The target is a bacterial DUF1488 domain-containing protein: MSQFIGAFEVTSKLTGQTYPCRFSHMWNGIATRHADTIDTKFFVDGQALVVGLAHTAFVKFREKTGRDLTDREASFVAAEYLRERLEEADVRPLYDVAHNDVLRLITQVGIK

The starting design is a 91-residue helical minibinder: SSEREMEEFVEKAVVVYEEFPGIRPEEREKAREFYRRVYRKASRNPEYLRFLRRFIDIIYENLMAGVDPNEIWAKYGRALMREKYERFLGQ

In silico complex, binder last:
């Protein structure tokens, strides 16, 4: 059912640094920071980071496809955004992934 | 009292917040102040405040019972997120 992305590595194109990453869990941003997001927690080089996915993109996906994005799929979308940021050496404690970026990433990771 | 109810909510919310973003000790009072503002703003709409308190209570109770956060999300978090979107958009 809900096997998430798990562990992966990202190498920055800018610095050559390799970041060991692992997915921890996902949650809603309402409970944790009062945001309309689906939040995912990763550990990157031992540091906790949050990638927040705009919930309106999930609604749009459902409207377009007739099904919900799964938790597993959401973890892959979040991981892809994090990969893009780490490749650019853009390390932050919180990333807010806007509606259009979430939709782009859904396509980019091969989710129909 | 309403202040007692607010502080109870705030302490539960901080515990939930610690599970996800991870609160460092120096950040706990900032988180409490943030959740007091959330509570006070939510109190302008009593129906939303009741929803928000129920939302936090469900999550908190399951965390204290040792339920895996991913299971809490699968059983409750997703449905609560959808309910918030459907009933309280813009809150």
């Amino acid at each position: 059912m809900s096997q998430f992305i798990g562990a992966f590595e990202v190498t920055s194109k800018l610095t050559g640094q390799t970041y060991p990453c692992r997915f921890s869990h996902m949650w809603n941003g309402i409970a944790t920071r009062h945001a309309d997001t689906i939040d995912t927690k990763f550990f990157v080089d031992g540091q906790a980071l949050v990638v927040g996915l705009a919930h309106t993109a999930f609604v749009k996906f459902r409207e377009k496809t007739g099904r919900d994005l799964t938790d597993r799929e959401a973890s892959f979308v979040a991981a892809e955004y994090l990969r893009e940021r780490l490749e650019e050496a853009d390390v932050r404690p919180l990333y807010d992934v806007a509606h259009n970026d979430v939709l782009r990433l859904i396509t980019q990771v091969g989710i129909k | 009292s309403s202040e007692r109810e607010m502080e109870e909510f705030v302490e539960k919310a901080v515990v939930v917040y610690e599970e996800f973003p991870g609160i460092r000790p120096e950040e706990r009072e900032k988180a409490r102040e943030f959740y007091r503002r959330v509570y006070r703003k939510a109190s302008r709409n009593p129906e939303y405040l009741r929803f928000l308190r129920r939302f936090i209570d469900i999550i908190y109770e399951n965390l204290m019972a040792g339920v895996d956060p991913n299971e809490i999300w699968a059983k409750y978090g997703r449905a609560l997120m959808r309910e918030k979107y459907e009933r309280f958009l813009g809150q």

The site on the target centers on a strand from F23 to N28, a short helix from G29 to T32, and a loop carrying R33, H34 and D36. Other target residues, including F4, I38, K41, H55, D68 and D71, complete a surface of mixed hydrophobic and polar character.

Every structure and outcome here is computed, with no affinity measurement behind it. Each candidate makes one swap in the parent, meaning the best binder so far.

We begin with Y17 in binder helix 1, whose contacts are unknown because the starting design cannot be placed reliably on the target. Does Y17T compromise recognition?

Prediction: No, recognition improves greatly, and this candidate becomes the parent. T17 hydrogen-bonds to the backbone of target T32. A short polar side chain probably allows a close approach that the tyrosine ring obstructs.

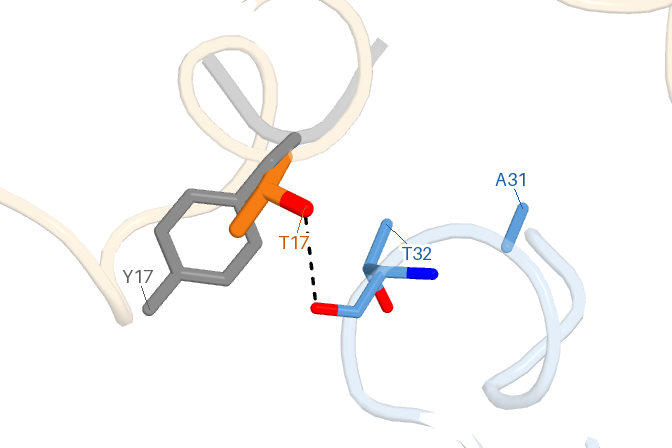
Y17T beside target A31 and T32, with the old side chain gray, the new one orange and target residues blue. Each close-up shows one of several predicted models, with close polar atoms joined by dashes; some don't hold up in repeat predictions, and the text doesn't count them.

Further along helix 1, binder F20 rests against target H25, W27 and T32. Is F20L an upgrade over the parent?

Prediction: Yes, a large upgrade, and it is carried forward. L20 still packs against target W27 and T32, while its backbone hydrogen-bonds to target H25 and K41. The backbone of binder P21 also bonds to that lysine. Leucine seems to preserve the hydrophobic contact while letting the main chain reach polar partners.

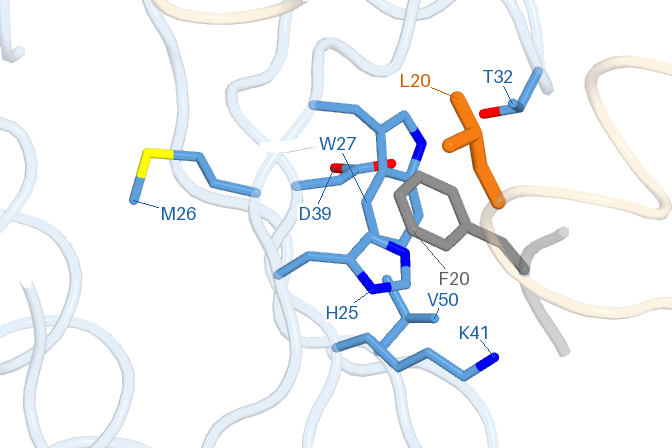
F20L among target H25, W27, T32 and K41.

Binder L20 now combines packing with backbone hydrogen bonds. Would L20Y strengthen the grip?

Prediction: No, it weakens the grip, so leucine stays. Y20 keeps the backbone bonds and lies against target H25 as well as W27 and T32. No partner is lost, so the contacts leave the cause unclear, though the ring may crowd the site.

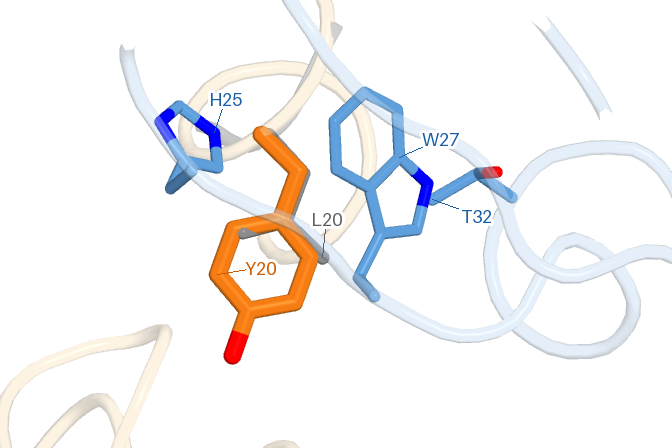
L20Y with target H25, W27 and T32.

In binder helix 3, Y48 hydrogen-bonds to target H34. Does Y48H hurt binding?

Prediction: Yes, badly, and the parent stands. H48 makes no lasting contact with the target, and a new bond from binder N70 to the backbone of target S24 does not compensate. Histidine can form hydrogen bonds, but it is probably too short to reach from here.

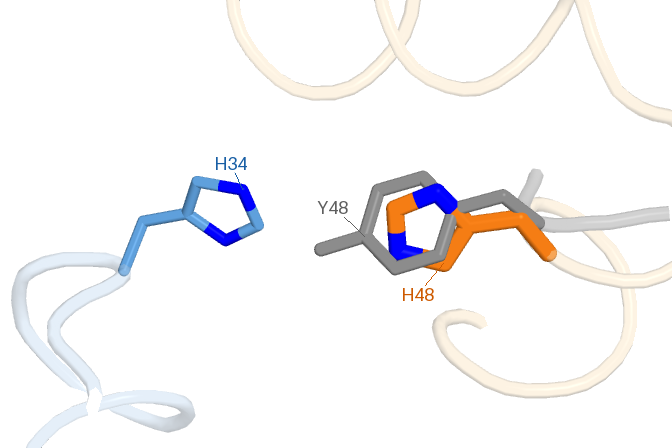
Y48H next to target H34.

Return to binder L20, seated against target W27 and T32. Does the similarly sized but polar swap L20N compromise recognition?

Prediction: Yes, recognition suffers, and the swap is dropped. N20 hydrogen-bonds to target H25 and touches H25 and W27, but loses T32 and K41. Elsewhere, binder P21 shifts from target W27 to V50, binder I59 and L63 pick up W27, and binder M81 leaves target I38. An amide apparently cannot replace leucine's hydrophobic surface.

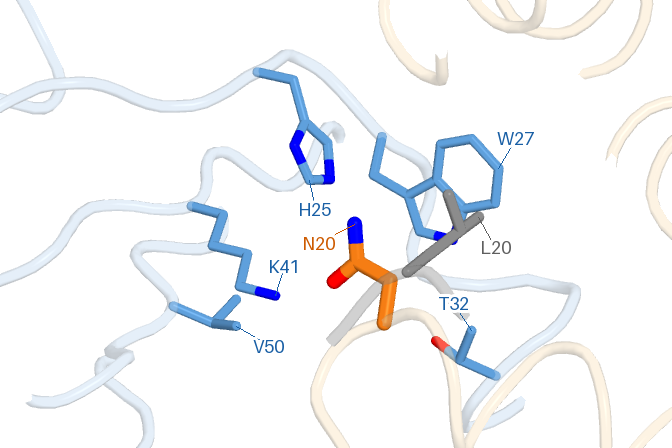
L20N among target H25, W27, T32, K41 and V50.

In binder helix 4, R78 forms a salt bridge with target D71. Is R78L an upgrade?

Prediction: No, it is a severe downgrade, and arginine is retained. The binder no longer settles into a trustworthy position. Leucine offers the aspartate no charge, which suggests that the salt bridge helps anchor the complex.

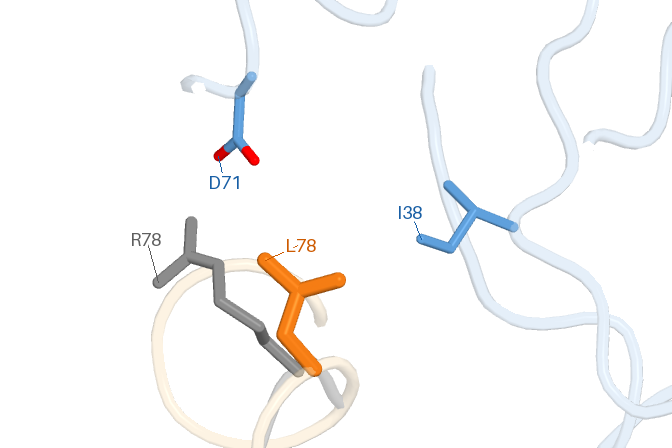
R78L laid onto the parent's pose, with target I38 and D71.

Binder L20 touches target W27 and T32 and bonds through its backbone to H25 and K41. Would L20W tighten the binder's hold?

Prediction: No, the hold is much weaker, and the parent remains. W20 contacts target H25, W27, T32 and D39, but the backbone hydrogen bonds from binder positions 20 and 21 disappear. The bulky indole probably holds the main chain away from its partners.

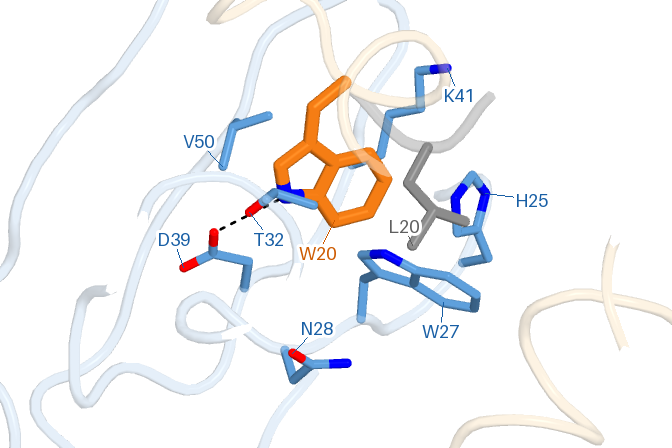
L20W, with the parent laid onto the new pose, near target H25, W27, T32, D39 and K41.

L52, in binder helix 3, leans on target H34. Does L52I hurt binding?

Prediction: No, binding is essentially unchanged, and we keep the parent. I52 meets the same histidine, so either branching pattern seems to fit. Binder N70 gains a bond to the backbone of target S24, while binder Y35 loses one to the backbone of target R33 and binder K84 stops packing against target D36.

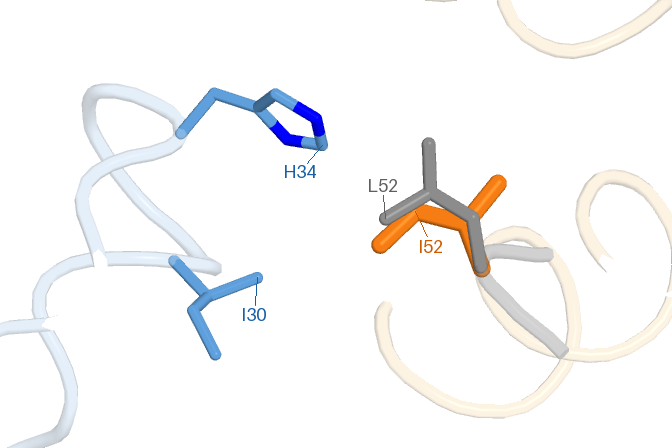
L52I beside target I30 and H34.

Consider binder R78 again, paired with target D71. Does R78Y compromise recognition?

Prediction: Yes, severely, so the swap is set aside. No dependable arrangement of the complex emerges. Tyrosine is long and can donate a hydrogen bond, yet it fares as leucine does, pointing to positive charge as the likely requirement.

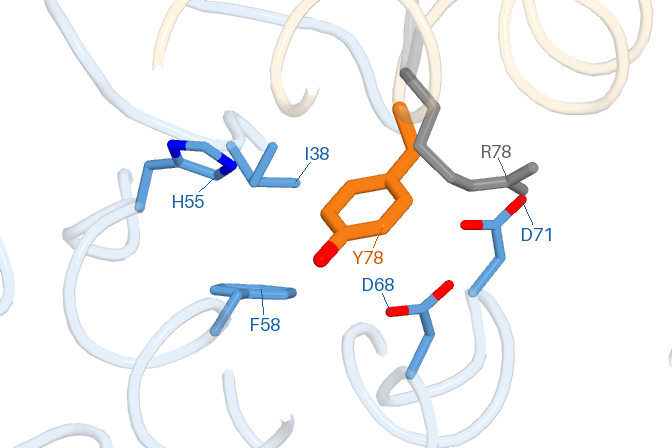
R78Y with target I38, H55, F58, D68 and D71.

I59, in binder helix 3, only grazes target A31. Is I59Y an upgrade over the parent?

Prediction: Yes, it is an upgrade, and this candidate is the new parent. Y59 packs against target W27, N28 and A31 and hydrogen-bonds to the N28 backbone. In exchange, binder V16 loosens on target A31, and binder T17 and Y35 lose their bonds to the backbones of target T32 and A31, respectively. Filling an underused space with a polar-tipped ring appears to outweigh those losses.

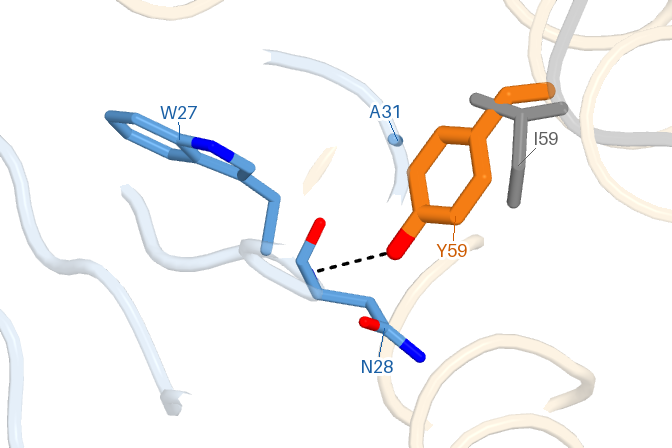
I59Y with target W27, N28 and A31.

Binder V16, in helix 1, now just brushes target A31 and T32. Would V16F strengthen the grip?

Prediction: No, it weakens the grip, and valine stays. F16 packs against both residues, but binder T17 loses target T32 and binder L20 loses its bond to target K41. Binder Y59 trades its bond to the backbone of target N28 for another to that residue, and binder M81 gains target I30. The ring may win its contacts by displacing its neighbors.

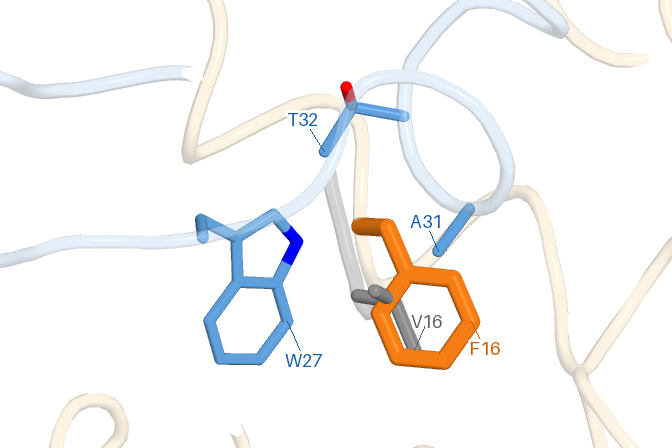
V16F near target W27, A31 and T32.

In binder helix 2, Y35 lies against target T32 and hydrogen-bonds to its backbone. Does Y35A hurt binding?

Prediction: No, binding is about the same, and the parent is kept. A35 has no persistent target contact, and the salt bridge from binder R82 to target D68 also goes. These interactions seem dispensable, although the contacts alone do not say why.

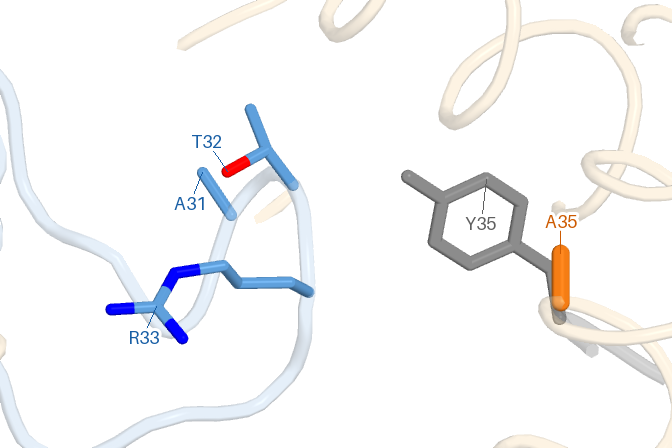
Y35A beside target A31, T32 and R33.

L80, in binder helix 4, makes glancing contact with target N28. Does L80H compromise recognition?

Prediction: No, recognition is unaffected, and the swap is not adopted. H80 touches that asparagine just as lightly, while binder M81 exchanges target I38 for I30. Position 80 is probably too peripheral for its polarity to matter.

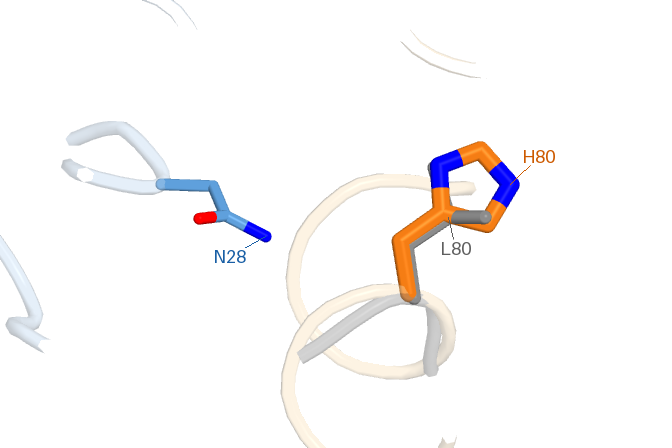
L80H next to target N28.

Binder N70, early in helix 4, packs against target F4 and H25 and hydrogen-bonds to the backbone of M26. Is N70Y an upgrade?

Prediction: No, it is a downgrade, so asparagine remains. Y70 contacts target F4, M26 and D71 and hydrogen-bonds to D71, and binder Y59, W73 and M81 gain contacts too. However, the H25 contact and the M26 backbone bond are gone. The small amide's fit against the target strand may be worth more than all the additions.

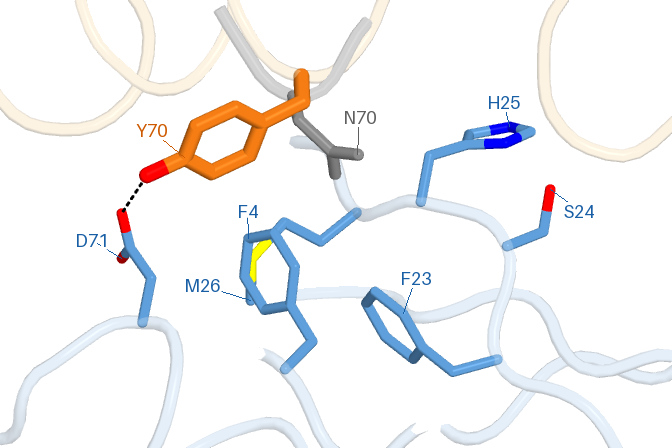
N70Y among target F4, H25, M26 and D71.

One turn along, binder A74 scarcely reaches target D71. Would A74R strengthen the grip?

Prediction: No, binding stays roughly where it is, as does the parent. R74 only skims target Q3 and D71, while binder Y59 and M81 add contacts with target N28 and I30, respectively. No salt bridge forms at position 74, perhaps because binder R78 already engages the aspartate.

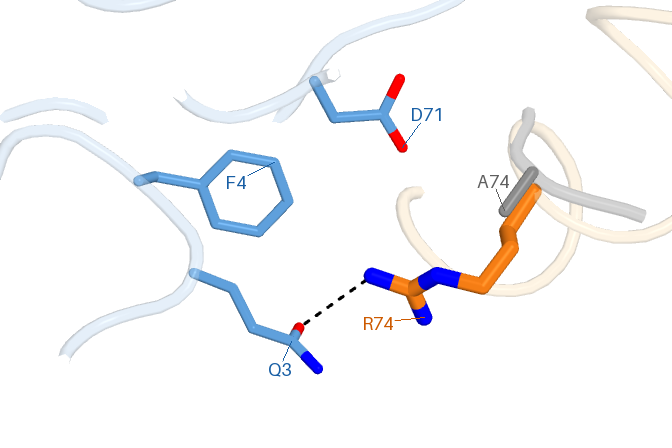
A74R with target Q3, F4 and D71.

In binder helix 3, I56 sits against target A31. Does I56G hurt binding?

Prediction: No, binding is essentially unchanged, and the parent carries on. G56 has no stable contact with the target. The loss may be cheap because binder F55 and Y59 also cover that alanine.

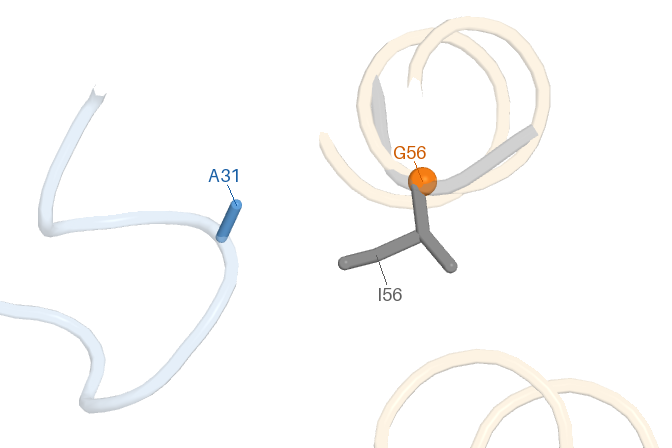
I56G beside target A31.

Back at binder L80, the side chain has only a light touch on target N28. Does L80F compromise recognition?

Prediction: No, recognition is much the same, and leucine is kept. F80 likewise just grazes the asparagine. As with histidine, the ring seems to find little to engage at this edge of the interface.

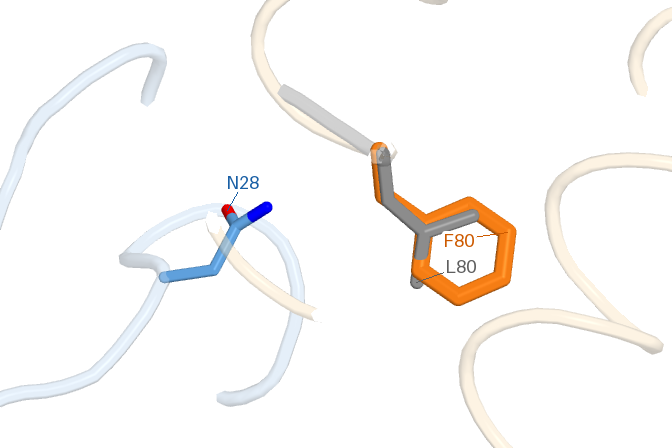
L80F next to target N28.

Binder L52 packs against target H34 from helix 3. Is L52H an upgrade over the parent?

Prediction: No, it is a sideways move and is not taken up. H52 lightly touches target I30 and H34, and binder Y48 loses its packing against H34. Together with L52I, this suggests that snug packing at position 52 contributes little.

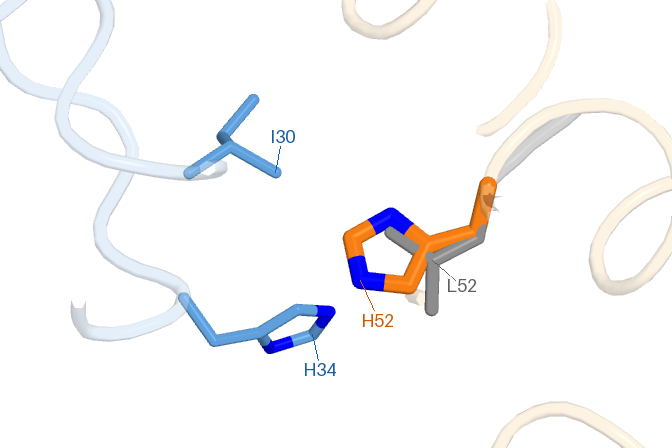
L52H with target I30 and H34.

The best design of the series carries Y17T, F20L and I59Y, and is predicted to bind far better than the start, with a confidently modelled interface: SSEREMEEFVEKAVVVTEELPGIRPEEREKAREFYRRVYRKASRNPEYLRFLRRFIDIYYENLMAGVDPNEIWAKYGRALMREKYERFLGQ

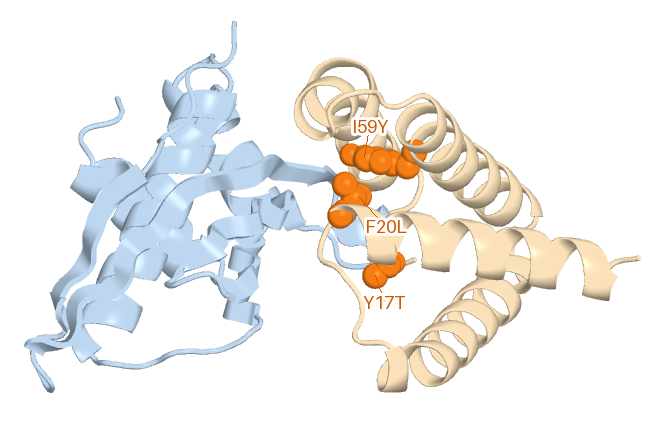
The whole final complex, with the target pale blue, the binder pale orange and the side chains that differ from the start as orange spheres.

So what does this target want from a binder? Near target W27 and T32, the predictions favor compact side chains on binder helix 1: threonine at 17, valine over phenylalanine at 16, and leucine at 20, where the backbone can then reach target H25 and K41. They favor tyrosine at binder 59, against target W27, N28 and A31, and at binder 48, reaching target H34. On helix 4 they favor asparagine at 70 for the backbone of target M26, and arginine at 78 for target D71. Binder F55, W73 and M81 also make broad modelled contacts, though no swap tests them.

Binder positions 35, 52, 56, 74 and 80 tolerate the individual swaps tried, without predicted gain. The predictions argue against aromatic bulk at 16, 17 and 20, a polar amide at 20, a shorter side chain at 48, a large ring at 70 and loss of the charge at 78.